# Reading a nanobody's interface with a NinX family protein

The target was a phage protein of the NinX family from Providencia, and the binder was a nanobody of 114 residues. All structures and changes in binding described here came from computation, with none measured in the laboratory.

Target sequence: MMITVRARELRGKALDWAVIEANGESHREDAYRKHYSEQWEHCGELLEKYCIELSIYEDFYSATRVSTSPRDDSDYPIGHGSNYREAICRFVVLYQLGEEVQIPASLQES

Starting design: QVQLVESGGGLVQAEGSLRLSCLVSGDLTPYSVLGWYRQAPGKQREFVARITNKGTTKYADSVRGRFTISKDNSKKTLYLQMGSLQPEDTAVYYCRLDYYYPYWGQGTQVTVSS

Modelled complex:
């Protein structure tokens, strides 16, 4: 059973699941071994793939895509989190899937 | 449904001062960051200053010491006090809100004559 949640509210396993979907990996046999929000080994590959710029503030982190071309005037979504990995993962989900995403109900922690 | 409206631009002589305002409509979050950017003719838009929800500021090197960013949460207004203005400060100044998407105002022209 799938439920709709806001990307900016995703955390933990639900966030990792959504990143796997957003990154186009749901068809891979080993996709769900990745813990994007918890391990830099997994999360770090997203930085280069999506050209992510990171910012740190007093009590939160942000992640967004930077333009790689002078003629690219696009605005990109901004992921926010309590650490860099959470911000990166939320950015990827926002960028690829949008503000509202479908996740298995079993992943929503009460 | 977030709207940003800049005002306070105009023509000023070198070494003069201006105060820009940006009225912010819409809901803000603890992650919201307000800032000013500017774009001179034929140049890329550049960062000027930003202020966090808790009031921590950052400035571009080119304006540090001359410009002061501030906000009034009760009026939902962002300010940029610009002093010791020089001709190279001539640009359209944009208010920006970093929400989970960036929002931009329409811009206000600042022209500094020599």
């Amino acid at each position: 059973m799938m439920i709709t949640v806001r990307a900016r509210e995703l955390r933990g396993k639900a966030l990792d699941w959504a990143v796997i979907e957003a990154n186009g990996e749901s068809h891979r046999e080993d996709a769900y071994r990745k813990h994007y929000s918890e391990q830099w080994e997994h999360c770090g590959e997203l930085l280069e793939k999506y050209c992510i710029e990171l910012s740190i503030y007093e009590d939160f982190y942000s992640a967004t895509r930077v333009s790689t071309s002078p003629r690219d005037d696009s605005d990109y979504p901004i992921g926010h989190g309590s650490n860099y990995r959470e911000a990166i993962c939320r950015f990827v989900v926002l960028y690829q899937l949008g503000e509202e995403v479908q996740i298995p109900a079993s992943l929503q922690e009460s | 449904q977030v709207q940003l409206v800049e005002s306070g631009g105009g023509l000023v002589q070198a070494e003069g001062s201006l105060r820009l305002s940006c009225l912010v409509s819409g809901d803000l979050t603890p992650y919201s960051v307000l800032g000013w950017y500017r774009q001179a003719p034929g140049k890329q838009r550049e960062f000027v200053a930003r202020i966090t929800n808790k009031g921590t500021t950052k400035y571009a090197d080119s304006v540090r010491g001359r410009f002061t960013i501030s906000k009034d949460n009760s009026k939902k207004t962002l300010y940029l006090q610009m002093g010791s203005l020089q001709p190279e400060d001539t640009a359209v100044y944009y208010c920006r809100l970093d929400y989970y998407y960036p929002y931009w105002g329409q811009g206000t022209q600042v022209t500094v004559s020599s």

Residues are numbered sequentially along each chain, without antibody conventions.

The starting design sat mostly against target loops. In CDR1, Tyr31 rested on target Phe60 and His80, while Val33 joined Arg50 and Thr52 of CDR2 around target Tyr57. Also in CDR2, Lys54 formed a salt bridge with target Asp59, and Thr56 hydrogen-bonded to target Glu58. CDR3 ran along the target stretch from Asp75 to Ile78, with binder Tyr100 pairing its backbone with that of Ile78 and reaching target Arg8 and Glu99. Framework Trp104 hydrogen-bonded to target Asp75.

Each design was made from, and compared with, the best one so far, called the reference.

## 1. Tyr31His

The predicted outcome of Tyr31His was no real change in binding. Histidine lay against target Phe60 and His80 just as tyrosine had, suggesting that a smaller, more polar ring could cover this CDR1 site adequately. The starting design remained the reference.

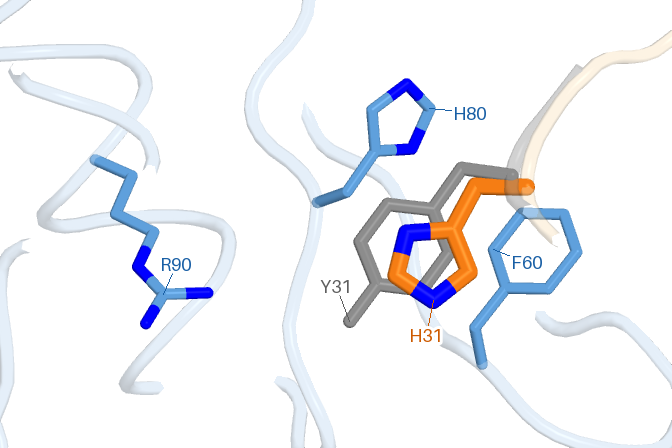
Tyr31His beside target Phe60, His80 and Arg90, with the old side chain gray, the new one orange and target residues blue, as in all the close-ups. Here and below, any dashes link polar atoms that lie close in one sampled model; the text counts only contacts that most of the models share.

## 2. Thr56Tyr

The Thr56Tyr variant was expected to bind about as well as the reference. In CDR2, threonine's hydrogen bond to target Glu58 gave way to tyrosine resting against that residue, and binder Lys54 lost touch with it. Binder Tyr31 and Tyr100 picked up target Gly81 and Leu94, respectively. These exchanges apparently balanced out, and the mutation was not kept.

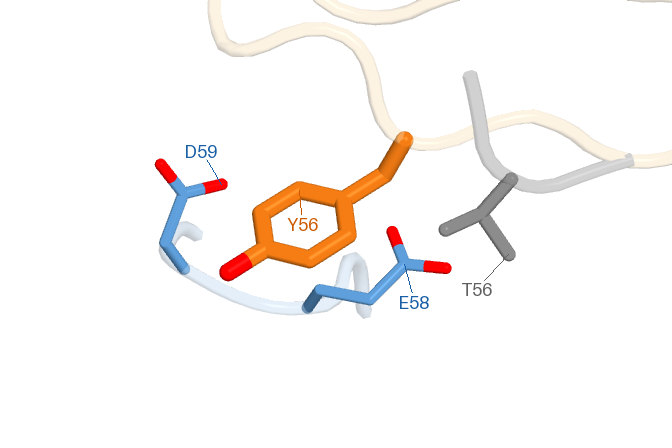
Thr56Tyr near target Glu58 and Asp59.

## 3. Lys54Tyr

With Lys54Tyr, the binder was predicted to bind less avidly. Lysine had touched target Glu58 and Asp59 and formed a salt bridge with the latter. Tyrosine still met Asp59 and hydrogen-bonded to it, but a neutral hydroxyl was probably a poor substitute for a positive charge beside this acidic loop. Lysine stayed.

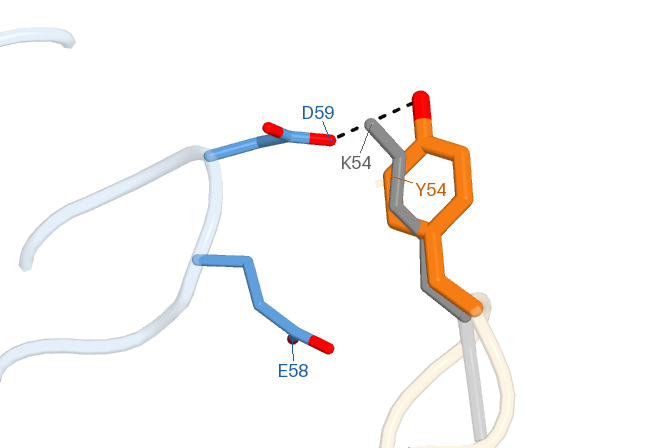
Lys54Tyr beside target Glu58 and Asp59.

## 4. Tyr101Glu

In modelled binding, Tyr101Glu made the binder far inferior to the reference. This CDR3 tyrosine had lain against target Tyr76 and Pro77, a surface well suited to an aromatic ring. The variant could not be placed reliably on the target, so its contacts were unknown. Losing the ring and bringing a negative charge near target Asp75 could both have hurt. The mutation was discarded.

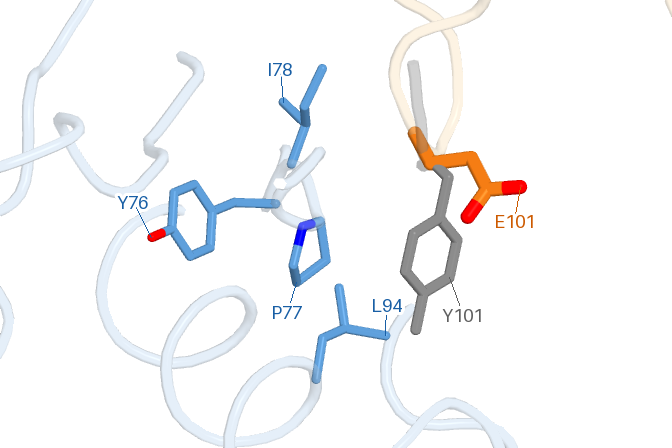
Tyr101Glu with target Tyr76, Pro77, Ile78 and Leu94.

## 5. Lys54Arg

The computed outcome of Lys54Arg was essentially unchanged binding. Arginine preserved the salt bridge to target Asp59 and the contact with target Glu58. Taken with the tyrosine result, this suggested that positive charge mattered more here than the exact shape carrying it. The reference kept lysine.

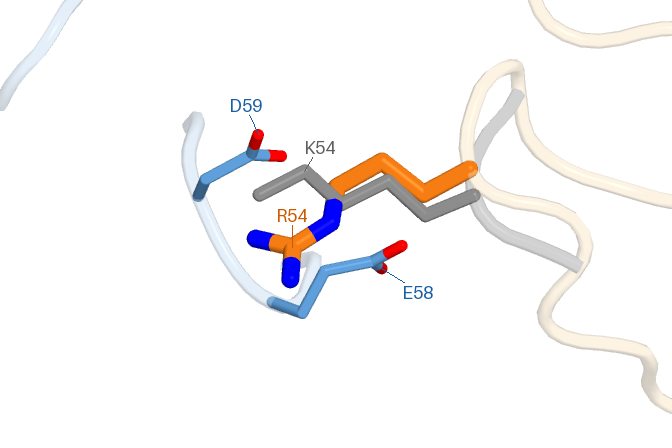
Lys54Arg beside target Glu58 and Asp59.

## 6. Thr56His

The Thr56His variant was predicted to bind as well as the reference. Like tyrosine, histidine leaned on target Glu58 without threonine's hydrogen bond, and the same shifts followed at binder Tyr31, Lys54 and Tyr100. That hydrogen bond therefore seemed replaceable, though neither ring offered an advantage. Threonine stayed.

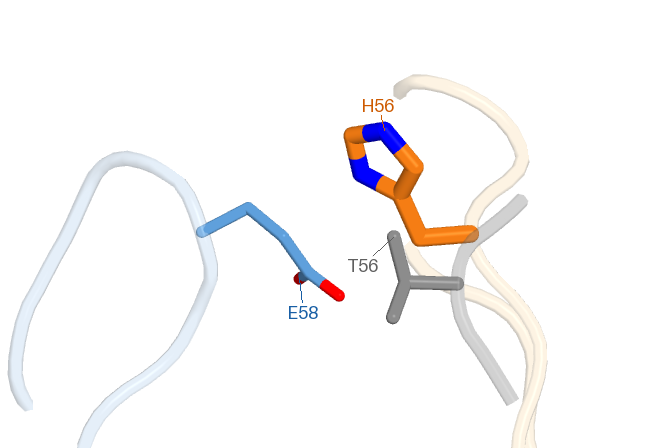
Thr56His next to target Glu58.

## 7. Tyr31Phe+Val33Lys+Tyr99Gly

With Tyr31Phe+Val33Lys+Tyr99Gly, the binder was expected to bind far less avidly, and no trustworthy placement emerged. In the reference, Tyr31 had covered target Phe60 and His80, Val33 had met target Tyr57, and Tyr99 had only grazed target Ile78 and His80. Lysine put a charge at a hydrophobic contact, and glycine may have loosened CDR3, but no single mutation could be blamed. All three were dropped.

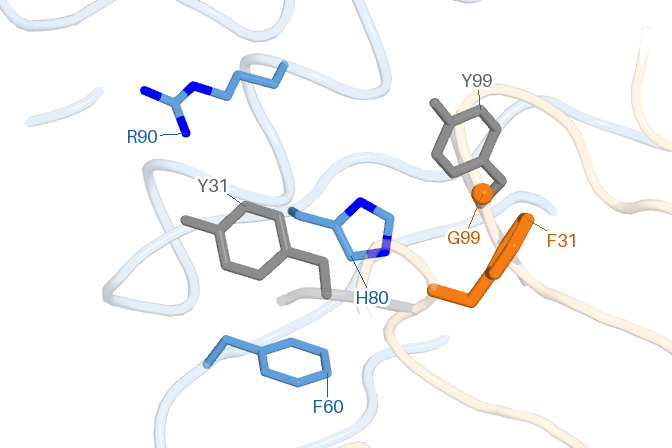
Tyr31Phe and Tyr99Gly, with the variant laid onto the earlier design's pose, near target Phe60, His80 and Arg90.

## 8. Tyr99Asp

In predicted binding, Tyr99Asp made the binder superior to the reference. Where tyrosine had merely brushed target Ile78 and His80, aspartate took part in a backbone hydrogen bond with His80, which lies in a strand. Neighboring binder Tyr100 also came against His80. Replacing an underused ring with a small polar side chain may have let CDR3 settle closer. This design became the reference.

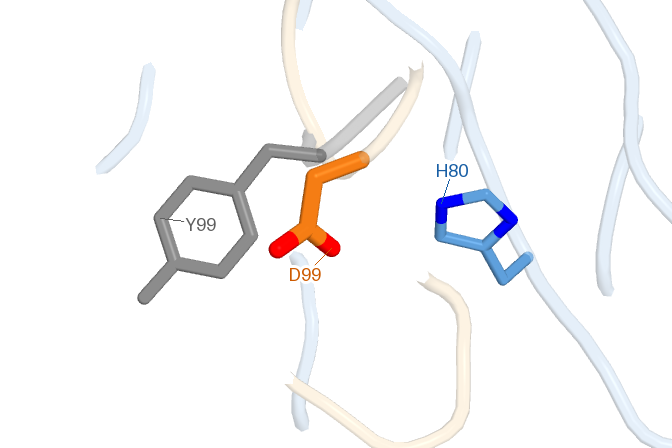
Tyr99Asp beside target His80.

## 9. Tyr31Phe

The predicted outcome of Tyr31Phe, now alone, was a loss of binding. Phenylalanine met target Phe60 and His80 as tyrosine had, so the contacts did not explain the decline. Removing only a hydroxyl cost more here than the earlier swap to histidine, a caution against assuming that similar residues are interchangeable. The mutation was set aside.

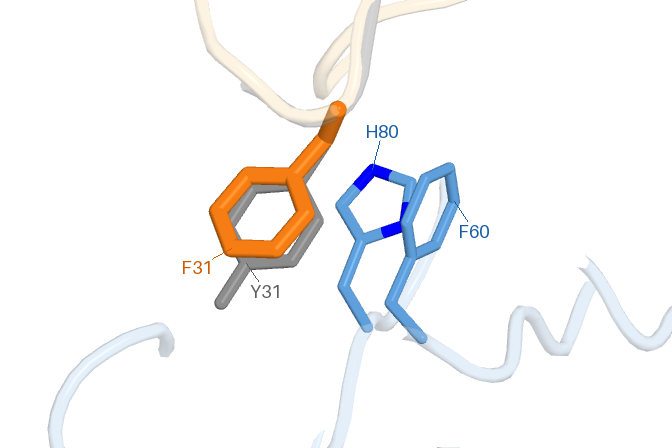
Tyr31Phe against target Phe60 and His80.

## 10. Tyr100Ile

The Tyr100Ile variant was expected to bind much less tightly than the reference. Isoleucine kept the backbone pairing with target Ile78 and the contact with target Arg8, but exchanged His80 for Leu94 and Glu99. Binder Tyr101 also gained target Glu99 while losing Asp75. A flat aromatic ring probably suited the arginine and histidine better than a branched aliphatic group could. Tyrosine was retained.

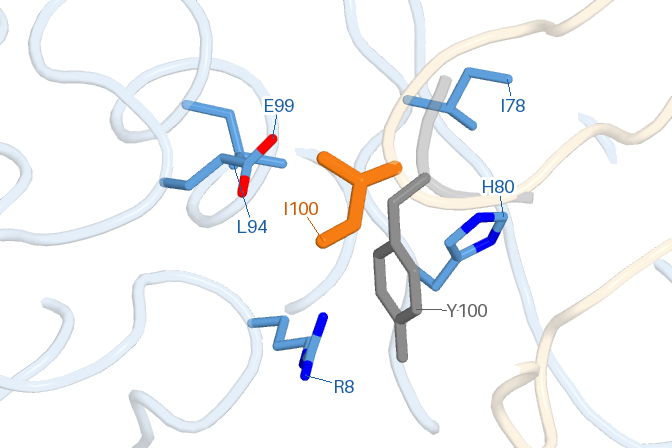
Tyr100Ile among target Arg8, Ile78, His80, Leu94 and Glu99.

## 11. Tyr31Ile+Lys54Arg+Thr57Ile

With Tyr31Ile+Lys54Arg+Thr57Ile, the binder was predicted to bind much as before. Ile31 still met target Phe60 and His80, and Arg54 kept the Asp59 salt bridge while also touching target Glu58. Binder position 57 made no lasting contact in either form. Elsewhere, binder Gln44 reached target Pro70, and Tyr101 hydrogen-bonded to the backbone of target Asp75. Opposing effects could have been hidden in the combination, which was not kept.

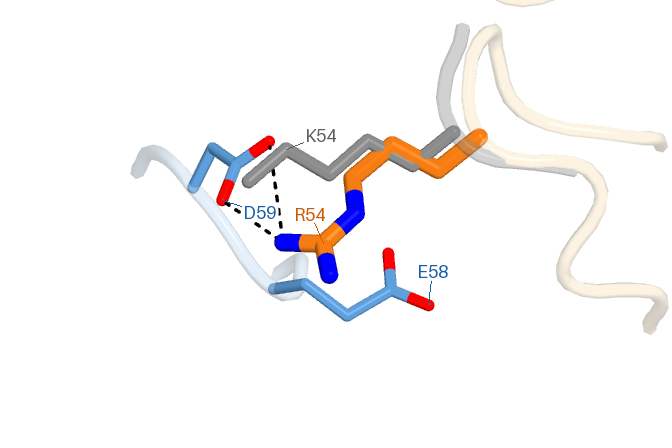
Lys54Arg, one of this design's mutations, beside target Glu58 and Asp59.

## 12. Thr52Ile

In computed binding, Thr52Ile left the binder inferior to the reference. Both side chains rested against target Tyr57, so the contacts offered no clear cause. Isoleucine's extra bulk or the missing hydroxyl may have disturbed the local fit of CDR2. Threonine stayed.

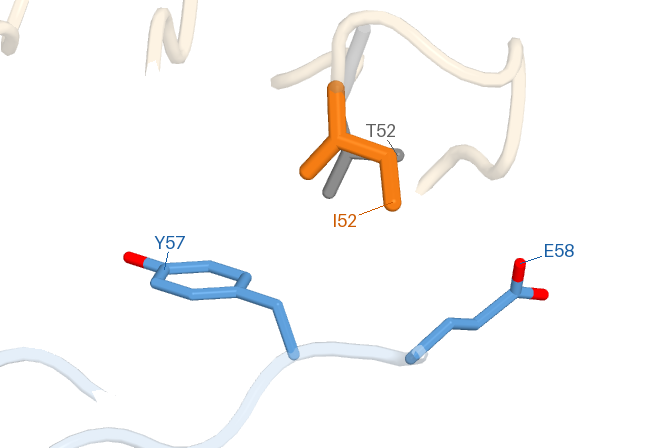
Thr52Ile near target Tyr57 and Glu58.

## 13. Asp99Phe

The modelled outcome of Asp99Phe was weaker binding. The backbone hydrogen bond with target His80 disappeared, and phenylalanine only skimmed target Arg8, Ile78 and His80. Binder Tyr100 traded His80 for target Leu94 and Glu99, while Val33 gained target Phe60. The resemblance to the original tyrosine supported the idea that a large ring fitted this position poorly. Aspartate was retained.

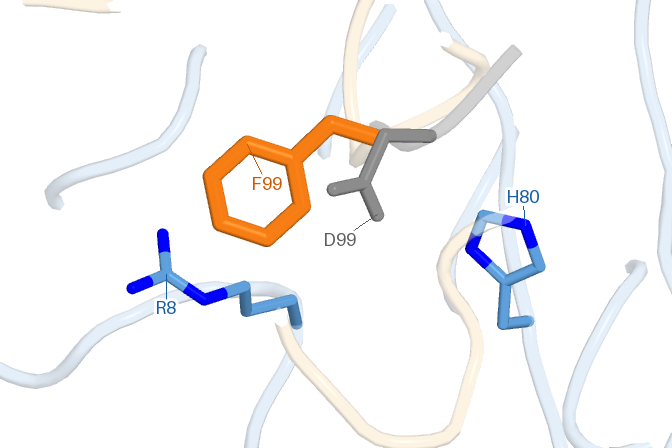
Asp99Phe near target Arg8 and His80.

## 14. Pro102Val

The Pro102Val variant was predicted to bind more tightly than the reference. Proline had touched target Asp75 and Ile78, whereas valine met Thr64 and Ile78 and paired its backbone with that of target Tyr76. Proline lacks a backbone NH, so supplying one plausibly extended CDR3's strand-like pairing with the target.

Other contacts shifted too. Binder Arg96 formed a salt bridge with target Glu53, and framework Arg45 hydrogen-bonded to the backbone of target Pro70. Binder Tyr100 left His80 but gained a backbone hydrogen bond with target Arg8. This design became the reference.

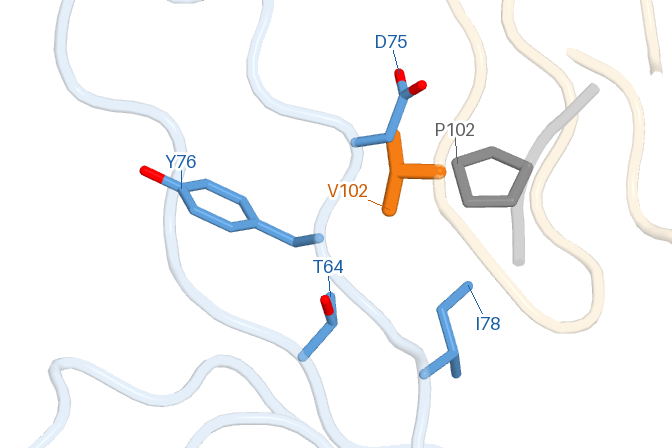
Pro102Val among target Thr64, Asp75, Tyr76 and Ile78.

## 15. Gly55Asp

With Gly55Asp, the binder was expected to bind just as before. Neither residue at this CDR2 position engaged the target consistently, which probably explained the tolerance. Binder Trp104 gained a contact with target Asp73 to no evident benefit, and the reference stood.

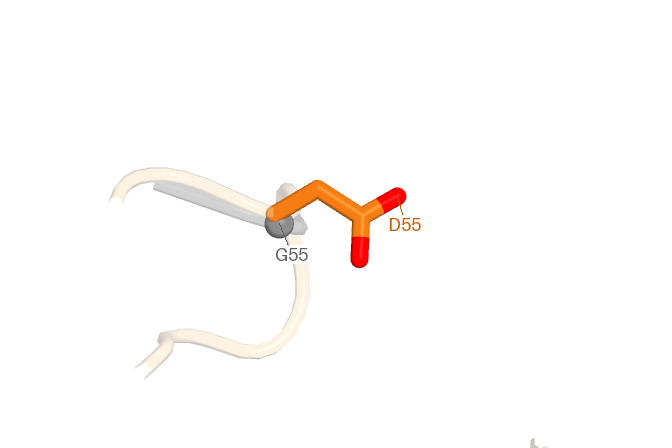
Gly55Asp, with no target residue close enough to be drawn.

## 16. Arg96Tyr

In predicted binding, Arg96Tyr made the binder far inferior to the reference. Tyrosine could not replace the salt bridge to target Glu53 and found no stable partner. Binder Arg45, Asp98 and Tyr101 also lost their respective contacts with target Pro70, Ile78 and Glu99. The arginine thus appeared to steady the interface well beyond its own charge pair, and it was retained.

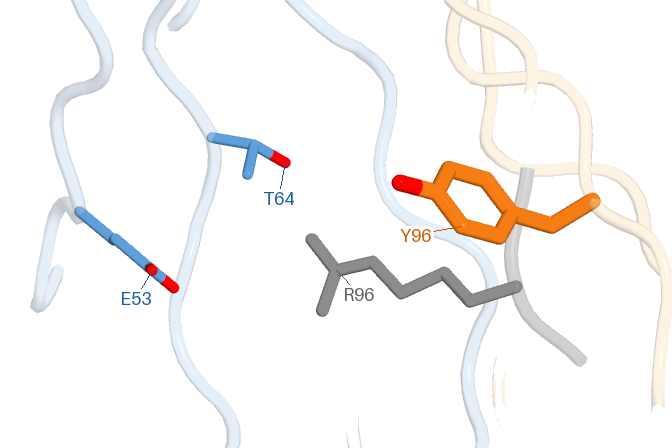
Arg96Tyr near target Glu53 and Thr64.

## 17. Pro30Ser+Tyr31Leu+Gly55Asp

The computed outcome of Pro30Ser+Tyr31Leu+Gly55Asp was a gain in binding. Ser30, like proline, only grazed target Phe60, Leu31 took over tyrosine's contacts with Phe60 and His80, and Asp55 stayed uninvolved. Binder Arg45 gained a hydrogen bond to the backbone of target Ser69. Since Gly55Asp alone had made little difference, the CDR1 mutations were the likelier source, but their effects could not be separated. All three were carried into the new reference.

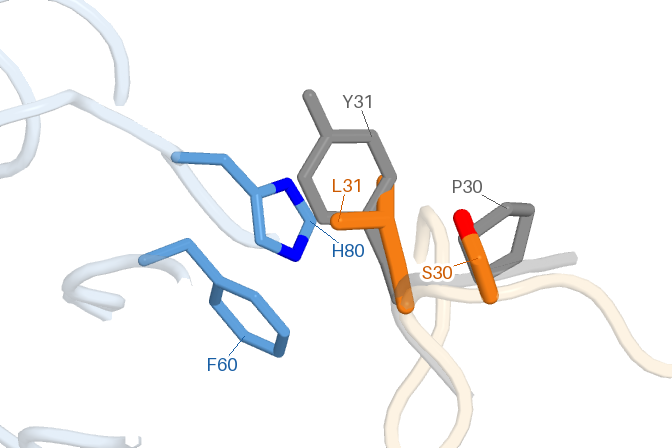
Tyr31Leu and Pro30Ser near target Phe60 and His80.

## 18. Asn53Ser

The Asn53Ser variant was expected to bind about as well as the reference. Neither side chain at this CDR2 position made lasting contact with the target. Binder Gln39 lost touch with target Pro70, and Asp99 lost its hydrogen bond with target His80, so that bond alone may not have explained aspartate's earlier advantage. The mutation was not kept.

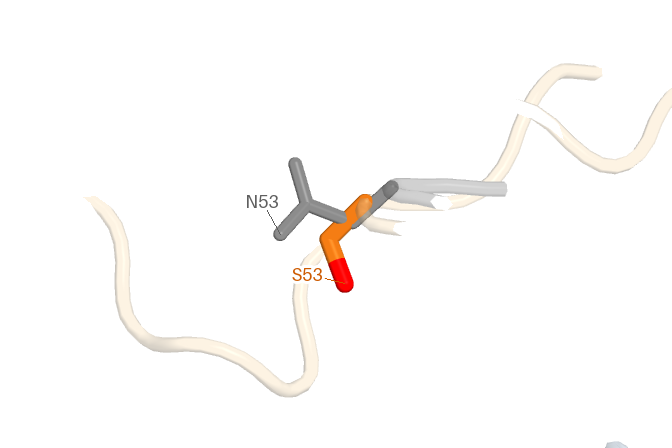
Asn53Ser, with no target residue near enough to be drawn.

## The best design and what the target wants

Design 17 was the best overall, carrying Pro30Ser+Tyr31Leu+Gly55Asp+Tyr99Asp+Pro102Val relative to the start. It was predicted to bind far better than the starting design, and its interface was modelled with confidence.

Final design: QVQLVESGGGLVQAEGSLRLSCLVSGDLTSLSVLGWYRQAPGKQREFVARITNKDTTKYADSVRGRFTISKDNSKKTLYLQMGSLQPEDTAVYYCRLDDYYVYWGQGTQVTVSS

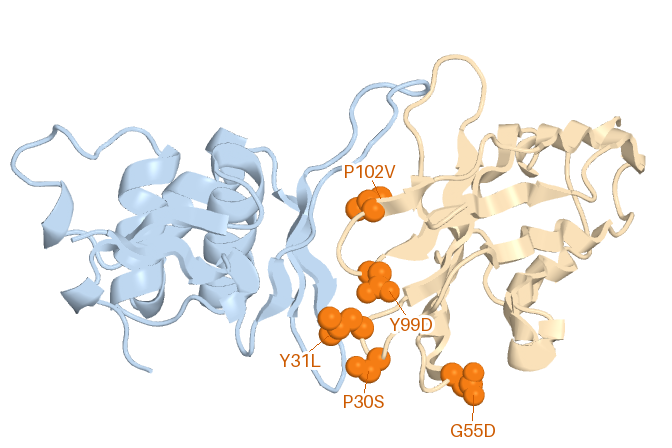
The whole final complex, with the target pale blue, the binder pale orange and side chains that differ from the start shown as orange spheres.

The predictions favored a CDR3 that paired its backbone with target Tyr76 and Ile78. Within that loop, they preferred valine to proline at binder position 102 and small, polar aspartate to an aromatic ring at 99. They also favored tyrosines at 100, against target Arg8, and at 101, over target Tyr76 and Pro77.

Positive charge was favored opposite the target's acidic residues, with arginine at binder position 96 for Glu53 and lysine or arginine at 54 for Asp59. Binder Val33, Arg50 and Thr52 remained around target Tyr57. Position 31 covered target Phe60 and His80 with varied side chains, ending as leucine alongside Ser30, while 53, 55 and 56 tolerated the substitutions tried.

The largest predicted losses from single mutations came from isoleucine at binder position 100, glutamate at 101 and tyrosine at 96. The predictions also argued against phenylalanine at 31 or 99, isoleucine at 52 and giving up the positive charge at 54.